Antibody Fv variants against a ChrR-like cupin domain

The target was a ChrR-like cupin domain-containing protein from Pseudomonadota, possibly a single domain of the full protein. Its site combined a group of strands bearing both hydrophobic and polar side chains, a loop in the N-terminal part of the chain, and the C-terminal stretch.

Target sequence: MRHAAGSPPAACPPKEITMIHFTNAQREFAETGIHGIRFASIWGENGNGSDFIEFKAGARFPLHDHEGPEEILMISGRIRFGDLELSAGDYLKIGPGEQHDAQALEDSLFFLAHLGAAVLKE

Starting Fv: VH: QVQLVQSGAEVKKPGASVKVSCKASGYIFTKYQINWMRQAPGQGLEWMGWILPHRYITTYADKFQGRVTFTLDTSISTAYMELSRLRSDDTAVYYCARYDFGSGGRELTVIWGQGTLVTVSS VL: DVVMTQSPLSLPVTLGQPASISCRSSQSVVDSNGYTYLHWYLQKPGQSPQLLIYEVSKRASGVPDRFSGSGSGTDFTLKISRVEAEDVGVYYCMQDLYVRYTFGQGTKLEIK

Predicted starting complex, target first:
């Protein structure tokens, strides 16, 4: 199907499939804007990416929606994602549109891979 | 050094949309929240929402939910605010601000854009 | 959302005299670690707002020491010990503890 304007949109550039090497020394935490929650970007583009996420004990990420899946691997601490509690070594995958909150029960660190944007609902 | 430069003044009819740009320079664009505020003539400041560019995390004030959208073009370090279905009471100066979120006793620093006047008149 | 209520909304002051502005929040703005996320902004005529006080009582860089903030829980005060002509403008309290930030209505300070 062709555009009414007479030209197709520019094709998206081919996805670059490139090895990303990220060392512990490269971790630089920045504020999320939610008190007690920081992130260290590994890579990111248009809402896609991978991060390390740091929660202080008691910090809560509010109920949110997200366009794509989230994959979580707990590194240390304890966090409740919705009604599920994760500890070090635990894995959780959350599907697109499966809204949830998260609250740290103790100081915590996890790896997050995500596709798409997130919108806070509270 | 750190600068936010907004697009120029706009005049719109009721029912139209407006898209205000906010070009950032002098820092790593993806590390800091961008907040949007507005101020109607003779009125107080009104918070519209924020976006964290790294992940496209957004939150919107309830009043604007469904009418406002924040977007980004990270290739040119620019944030956008689009407000749809304009009414005459949307006439205001619109500000973007870089928010270096002060958590746990850290100094809050906020860098404001110069403001963009949007006039909505029939 | 947290409602921030300022008083007075209009504050005429004689040069050199003190001024005091009150702000009350509808909910606590204190986090679980005891930090209070209540801030004050000044918007001078024709300018963008500027941060004045953060976390109740801490002055932002470049802010003169005649400005001081105090309060706890839900009740907060901004004081100017001796008002100068350059202090004219609208003062806002603001909270960012919650993800939806809120401003007070503003207090317009004018010289009598």
């Amino acid at each position: 199907m062709r555009h009414a304007a007479g030209s197709p949109p520019a094709a998206c550039p081919p996805k670059e499939i490139t090895m990303i090497h990220f060392t512990n020394a490269q971790r630089e935490f920045a504020e999320t804007g939610i008190h007690g929650i920081r992130f260290a970007s590994i890579w990111g583009e248009n809402g896609n990416g991978s991060d390390f996420i740091e929660f202080k004990a008691g910090a809560r990420f509010p109920l949110h929606d997200h366009e794509g899946p989230e994959e979580i691997l707990m590194i240390s601490g304890r966090i409740r994602f919705g009604d599920l509690e994760l500890s070090a070594g635990d894995y959780l995958k959350i599907g697109p549109g499966e809204q949830h909150d998260a609250q740290a029960l103790e100081d915590s660190l996890f790896f997050l891979a995500h596709l798409g944007a997130a919108v806070l609902k509270e | 050094q750190v600068q936010l430069v907004q697009s120029g003044a706009e005049v719109k009819k009721p029912g139209a949309s407006v898209k205000v740009s906010c070009k950032a320079s002098g820092y790593i664009f993806t590390k800091y929240q961008i907040n949007w505020m507005r101020q109607a003539p003779g009125q107080g400041l009104e918070w519209m929402g924020w976006i964290l560019p790294h992940r496209y995390i957004t939150t919107y004030a309830d009043k604007f939910q469904g009418r406002v959208t924040f977007t980004l073009d990270t290739s040119i370090s620019t944030a956008y605010m689009e407000l749809s279905r304009l009414r005459s009471d949307d006439t205001a100066v619109y500000y973007c601000a870089r928010y270096d979120f002060g958590s746990g006793g850290r100094e809050l620093t906020v860098i404001w854009g110069q403001g963009t006047l949007v006039t909505v008149s029939s | 959302d947290v409602v921030m209520t300022q008083s007075p909304l209009s504050l005429p002051v004689t040069l050199g005299q003190p001024a005091s502005i009150s702000c009350r929040s509808s909910q606590s703005v204190v986090d679980s670690n005891g930090y209070t996320y209540l801030h004050w902004y000044l918007q001078k005529p024709g300018q963008s707002p500027q941060l004045l006080i953060y976390e109740v009582s801490k002055r932002a860089s470049g802010v003169p020491d005649r400005f001081s903030g105090s309060g706890s829980g839900t009740d907060f005060t901004l004081k100017i010990s001796r008002v100068e002509a350059e202090d004219v403008g609208v003062y806002y309290c603001m909270q960012d503890l919650y993800v939806r930030y809120t401003f007070g209505q503003g207090t317009k300070l004018e010289i009598k």

All structures and outcomes here were computed, and none was measured. Binder residues carry the label HC (heavy chain) or LC (light chain), and unlabelled residues belong to the target. Numbering is sequential along each chain, not an antibody scheme.

In the starting model, CDR-H2 faced the strands. HC His54 hydrogen-bonded to Asp51, HC Arg55 formed a salt bridge with Glu70, and HC Trp50 lay against Ile34 and Leu120. The backbone of HC Thr58 paired with that of Ala118 and Leu120. CDR-H3 and the light chain met the target loop from Glu31 to His35. Each variant was made from, and compared with, the working design, meaning the best one so far.

The first variant carried HC G105D and LC L97Y, and predicted binding was about unchanged. HC position 105 had no steady contact with either residue in place. LC Tyr97 rested on His35, which the leucine had only grazed. However, LC Asp96 lost its backbone hydrogen bond to His35 and HC Arg106 its salt bridge with Glu31, so gains and losses may have cancelled. Neither mutation was kept.

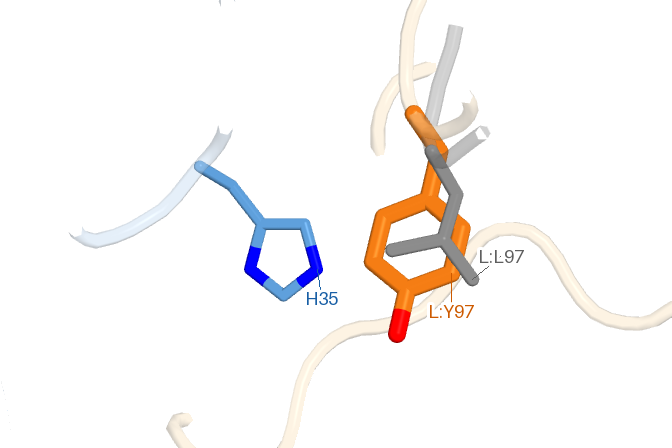
LC L97Y beside target His35, with the old side chain in gray, the new one in orange and the target in blue. The close-ups each come from a single predicted structure, whose polar contacts are dashed; a bond that most other predictions lack is treated as absent in the text.

With HC R55Y and HC S103Y, engagement with the target was expected to be impaired. HC Tyr55 gave up the Glu70 salt bridge, settled among Phe39, Ile53, Leu112 and His114, and hydrogen-bonded to Asp51. In CDR-H3, HC Tyr103 reached Glu31, Arg38 and Lys56, whereas the serine had hardly met the target. The broader contacts did not explain the decline, and the pair was dropped.

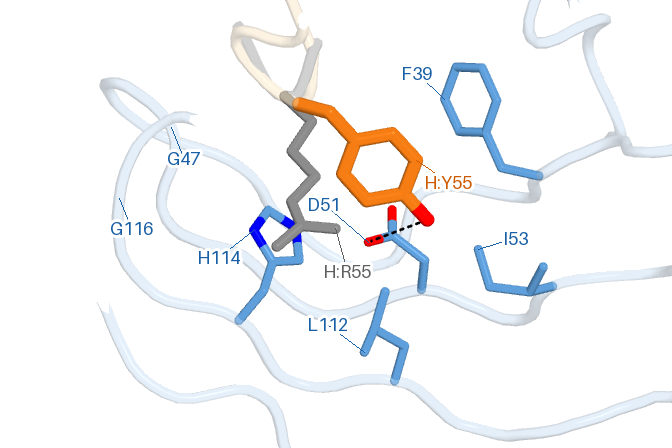
HC R55Y with target Phe39, Asp51, Ile53, Leu112 and His114.

The HC Y56E and LC D96P mutations left predicted affinity roughly intact. HC Tyr56 had lain against Asn46 and Ala117 with a backbone bond to Ala118, while the glutamate only skimmed them. LC Pro96, in CDR-L3, lost the backbone bond to His35. New contacts from HC Gln33 to Thr32 and from LC Asp31 to His35 may have compensated. The working design stayed as it was.

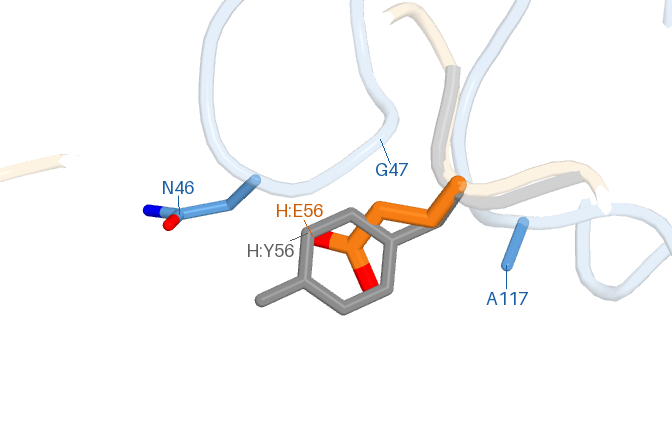
HC Y56E with target Asn46, Gly47 and Ala117.

The variant with HC L52Y and LC Y101F looked like a step backward in the model. HC Tyr52 touched Thr32 and Phe39, as the leucine had, and LC Phe101 lost a faint contact with Gly33. Nearby, HC His54 came off Phe39, and CDR-H3 lost its His35 packing and Glu31 salt bridge. The larger ring at HC position 52 may have disturbed its neighbours without finding new partners. Both mutations were discarded.

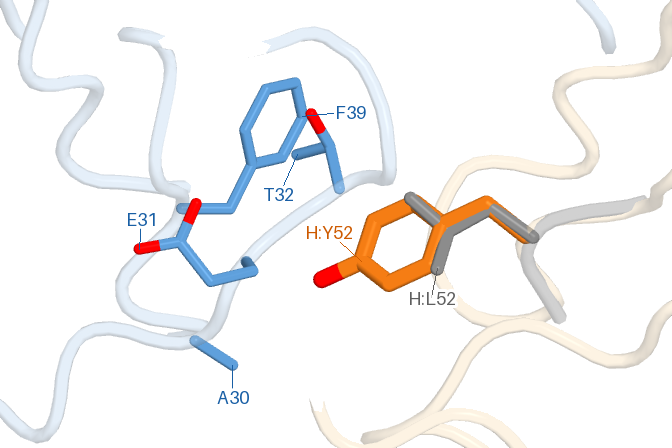
HC L52Y with target Ala30, Glu31, Thr32 and Phe39.

Next came HC R55K with LC R100K, and computed binding worsened. HC Lys55 moved its salt bridge from Glu70 to Asp51, while HC His54 stopped packing against that aspartate. LC Lys100 still touched Glu122 but lacked the arginine's hydrogen bond to its backbone. Conserving charge was apparently not enough, perhaps because lysine is shorter and offers fewer hydrogen-bond donors. The variant was set aside.

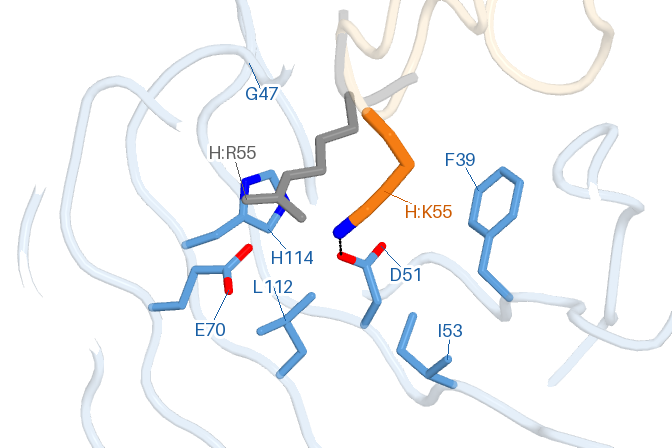
HC R55K with target Phe39, Asp51, Glu70 and His114.

According to the prediction, HC W50M and LC R100N made the binder far worse at holding the target. The Fv could not be placed reliably, so there were no new contacts to read. HC Trp50 had spanned Ile34 and Leu120, and LC Arg100 had bonded to the Glu122 backbone. Smaller side chains plausibly loosened the hold on the target's C-terminal stretch, though either mutation could have been responsible. Neither was retained.

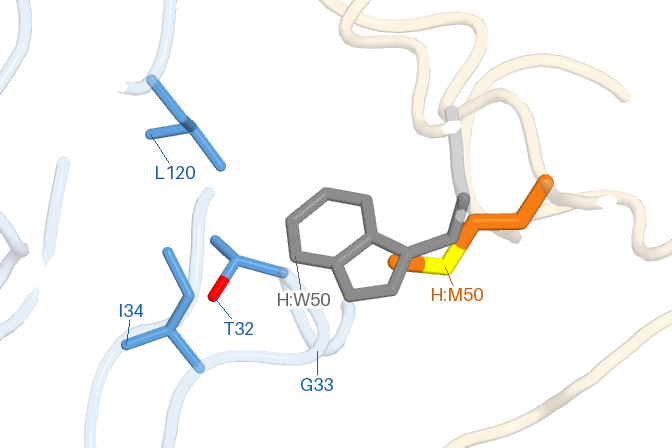
HC W50M with target Thr32, Gly33, Ile34 and Leu120.

For LC L97Q and LC V99L, both in CDR-L3, predicted binding was about level with the working design. LC Gln97 turned a glancing contact with His35 into hydrogen bonding. LC Leu99 kept Pro62 but lost Leu120, and HC Thr58 lost its backbone pairing with Ala118 and Leu120. A gain at the loop seemed to offset a loss at the strand, and the pair was not adopted.

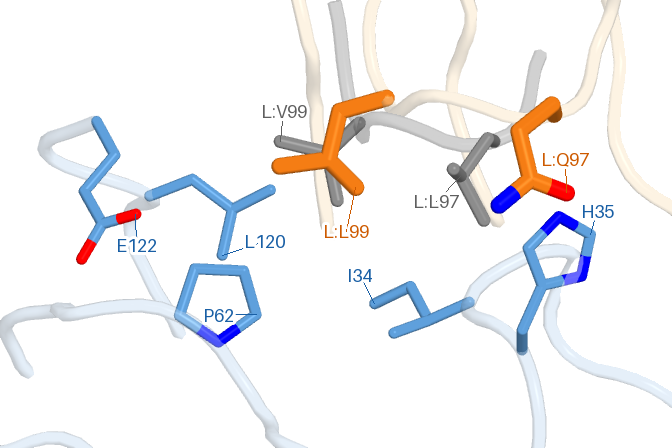
LC V99L and LC L97Q with target Ile34, His35, Pro62, Leu120 and Glu122.

When the binder took on HC R55F and LC D96N, its engagement was predicted to be enhanced. HC Phe55 exchanged the Glu70 salt bridge for packing against Phe39, Asp51 and Ile53 while staying on His114. This partly hydrophobic pocket plausibly suited a plain aromatic ring. LC Asn96 shed a negative charge and kept the backbone bond to His35. Hydrogen bonds also appeared from HC Gln33 to Thr32, HC His54 to Ser41 and HC Gly105 to Glu31. The credit could not be divided, and both mutations entered the working design.

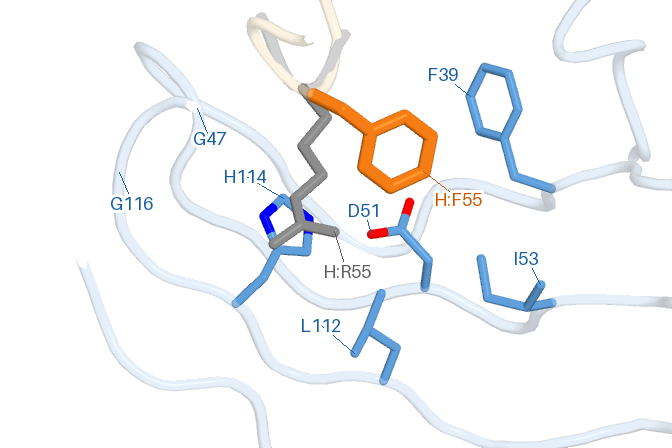
HC R55F with target Phe39, Asp51, Ile53, Leu112 and His114.

The HC F55W and LC N96T mutations compromised predicted affinity. HC Trp55 stayed in the pocket, extended to Thr32 and Phe61, and hydrogen-bonded to Asp51, but HC His54 lost its bond to Ser41. LC Thr96 preserved the backbone bond to His35. The indole may have been too bulky to fit without shifting its neighbour, and the variant was dropped.

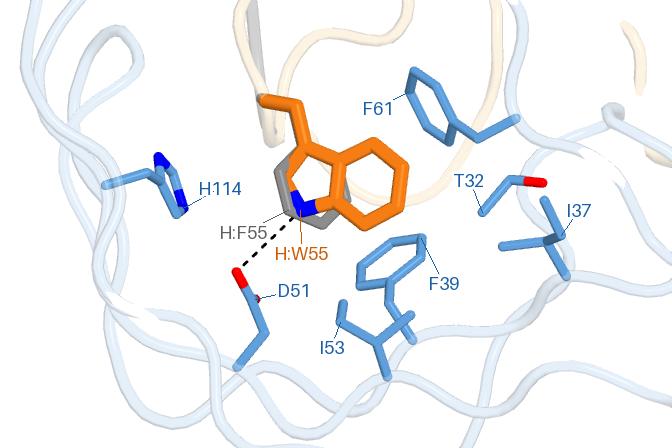
HC F55W with target Thr32, Phe39, Asp51, Ile53, Phe61 and His114.

The HC I57R and LC Y101Q mutant looked like a large step backward, with no dependable binding arrangement predicted. HC Ile57 had sat against Phe61 and Leu120, whereas LC Tyr101 had only brushed Gly33. A charge on that hydrophobic patch was a plausible cause, although the tyrosine might have supported the binder's own loops. Neither mutation went forward.

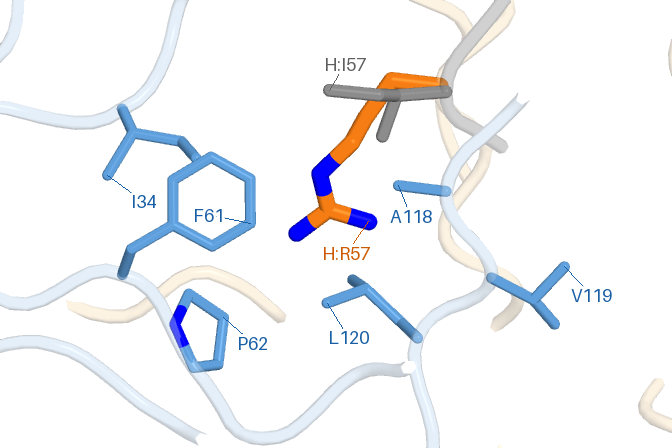
HC I57R with target Ile34, Phe61, Pro62 and Leu120.

HC Y56A was then paired with LC D31H, and modelled binding improved. HC Ala56 gave up Asn46 but kept the Ala117 contact and the backbone bond to Ala118, suggesting that the ring was dispensable. In CDR-L1, LC His31 lay against His35, where the aspartate had made no steady contact. HC Phe55 now reached Leu112, HC Leu52 regained Phe39, and framework residue HC Tyr60 met Val119, as though CDR-H2 had seated more closely. Either mutation could have helped, and this variant became the working design.

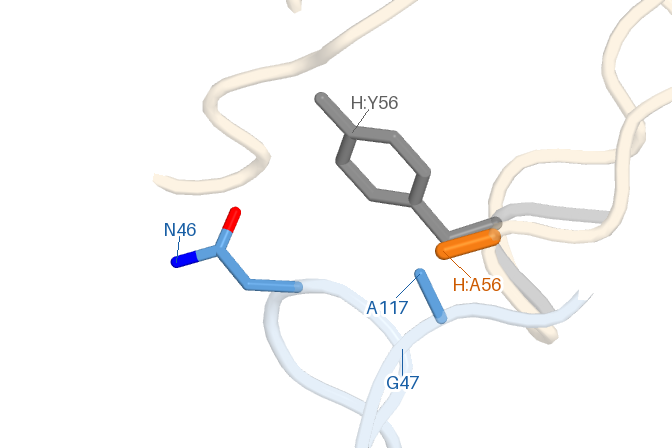
HC Y56A with target Asn46, Gly47 and Ala117.

By the prediction, HC F55R and HC A56S left the binder worse at holding the target. HC Arg55 recovered the Glu70 salt bridge but abandoned Phe39, Asp51, Ile53 and Leu112. HC Ser56 only grazed Ala117 and Ala118, and neighbouring contacts with Ala118 and Val119 fell away. The salt bridge apparently did not repay the lost packing and backbone bonding, so the working design stood.

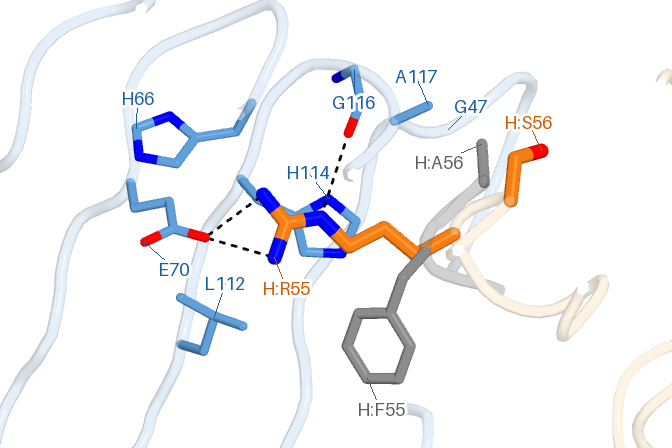
HC F55R and HC A56S with target Glu70, Leu112, His114, Gly116 and Ala117.

For HC T58D with HC F101L, predicted binding was greatly weakened. HC Asp58 lost the threonine's hydrogen bonds to Ala118 and Leu120, and HC Ala56 lost its backbone bond as well. In CDR-H3, HC Leu101 kept the phenylalanine's contacts with Glu31 and Gly33. This pointed, without proof, to disrupted strand pairing, consistent with aspartate's low preference for strands. The pair was rejected.

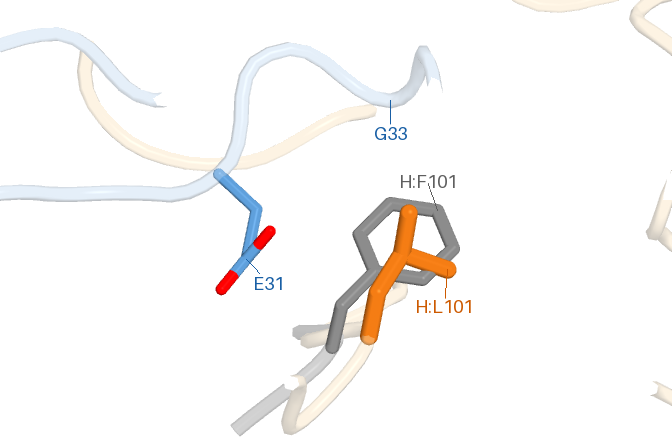
HC F101L with target Glu31 and Gly33.

With HC F55I and HC F101Y in place, engagement was expected to be severely impaired. HC Ile55 held Phe39 and Asp51 but no longer reached Ile53, Leu112 or His114, and HC Tyr101 moved from Glu31 and Gly33 to His35. HC Ile57 and HC Thr58 also lost contacts with Ala118. An underfilled pocket and a shifted CDR-H3 may both have contributed, and neither mutation was kept.

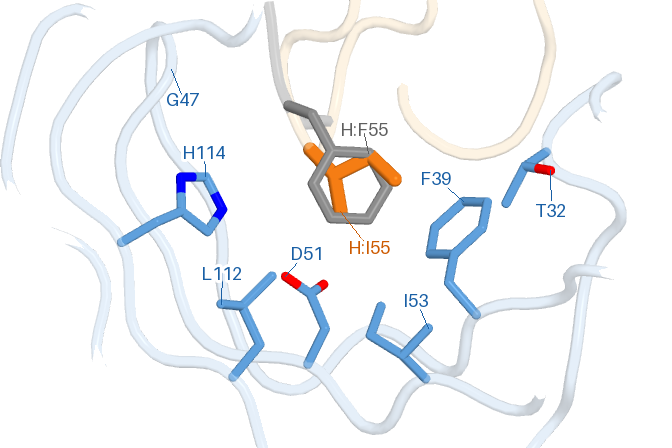
HC F55I with target Phe39, Asp51, Ile53, Leu112 and His114.

The HC G104H and LC L97H mutations had little effect on computed affinity. HC His104 lost the glycine's backbone bond to Glu31, and the adjacent HC Gly105 lost its own. LC His97 bonded to His35 through its backbone, as the leucine did in the working design. The Glu31 bonds seemed to matter little, and the working design was retained.

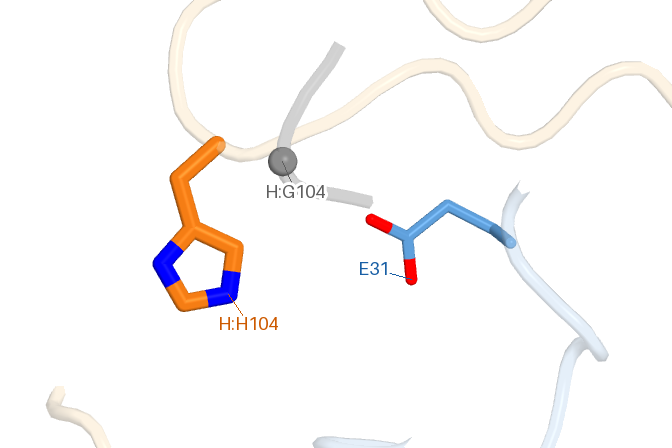
HC G104H with target Glu31.

The variant carrying HC F55L and LC Y37Q looked like a setback in the prediction. HC Leu55 kept Phe39, Asp51 and Ile53 but fell short of Leu112 and His114, and HC Ile57 came off Ala118. LC Gln37 still touched His35 from CDR-L1, though without a ring to lay against it. Losing aromatic surface at either position could explain the result, and the variant was dropped.

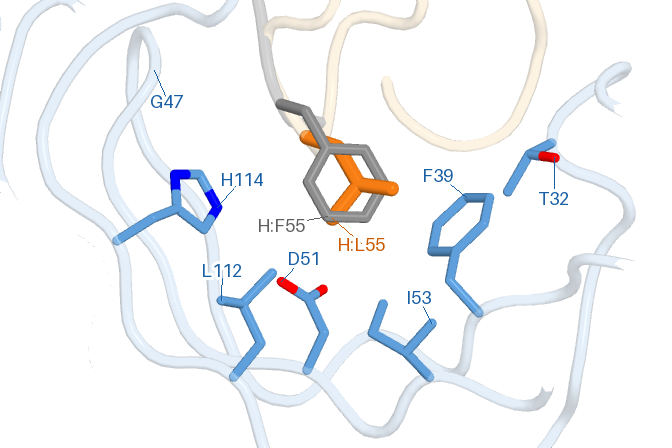
HC F55L with target Phe39, Asp51, Ile53, Leu112 and His114.

The best design overall carried HC R55F, HC Y56A, LC D31H and LC D96N. It was predicted to bind far better than the starting Fv, and its interface was modelled with confidence.

Final Fv: VH: QVQLVQSGAEVKKPGASVKVSCKASGYIFTKYQINWMRQAPGQGLEWMGWILPHFAITTYADKFQGRVTFTLDTSISTAYMELSRLRSDDTAVYYCARYDFGSGGRELTVIWGQGTLVTVSS VL: DVVMTQSPLSLPVTLGQPASISCRSSQSVVHSNGYTYLHWYLQKPGQSPQLLIYEVSKRASGVPDRFSGSGSGTDFTLKISRVEAEDVGVYYCMQNLYVRYTFGQGTKLEIK

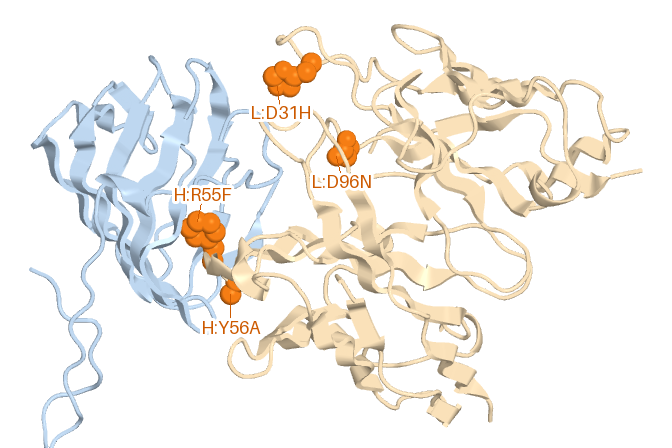
The whole final complex, with the target in pale blue, the binder in pale orange and the side chains that differ from the start as orange spheres.

The predictions favored an interface carried by CDR-H2, although mutations always came in pairs, so each positional preference remained an inference. At HC position 55 they favored phenylalanine, filling the pocket of Phe39, Asp51, Ile53, Leu112 and His114, with HC His54 hydrogen-bonded to Ser41 and Asp51 beside it. Variants with charged, aliphatic or larger aromatic residues at HC position 55, even tyrosine, fared worse. Along the target strand from Ala118 to Leu120, they favored backbone pairing through a small alanine at HC position 56 and threonine at HC position 58, supported by hydrophobic HC Trp50 and HC Ile57.

At the target loop, the favored arrangement surrounded His35 with the rings of LC His31 and LC Tyr37 and backbone bonds from LC Asn96 and LC Leu97. LC position 97 and HC positions 104 and 105 tolerated the substitutions tried. The changes to avoid most were those seen in the largest predicted losses, chiefly shrinking HC Trp50, placing a charge at HC position 57 or 58, and replacing HC Phe55 with a short, branched side chain.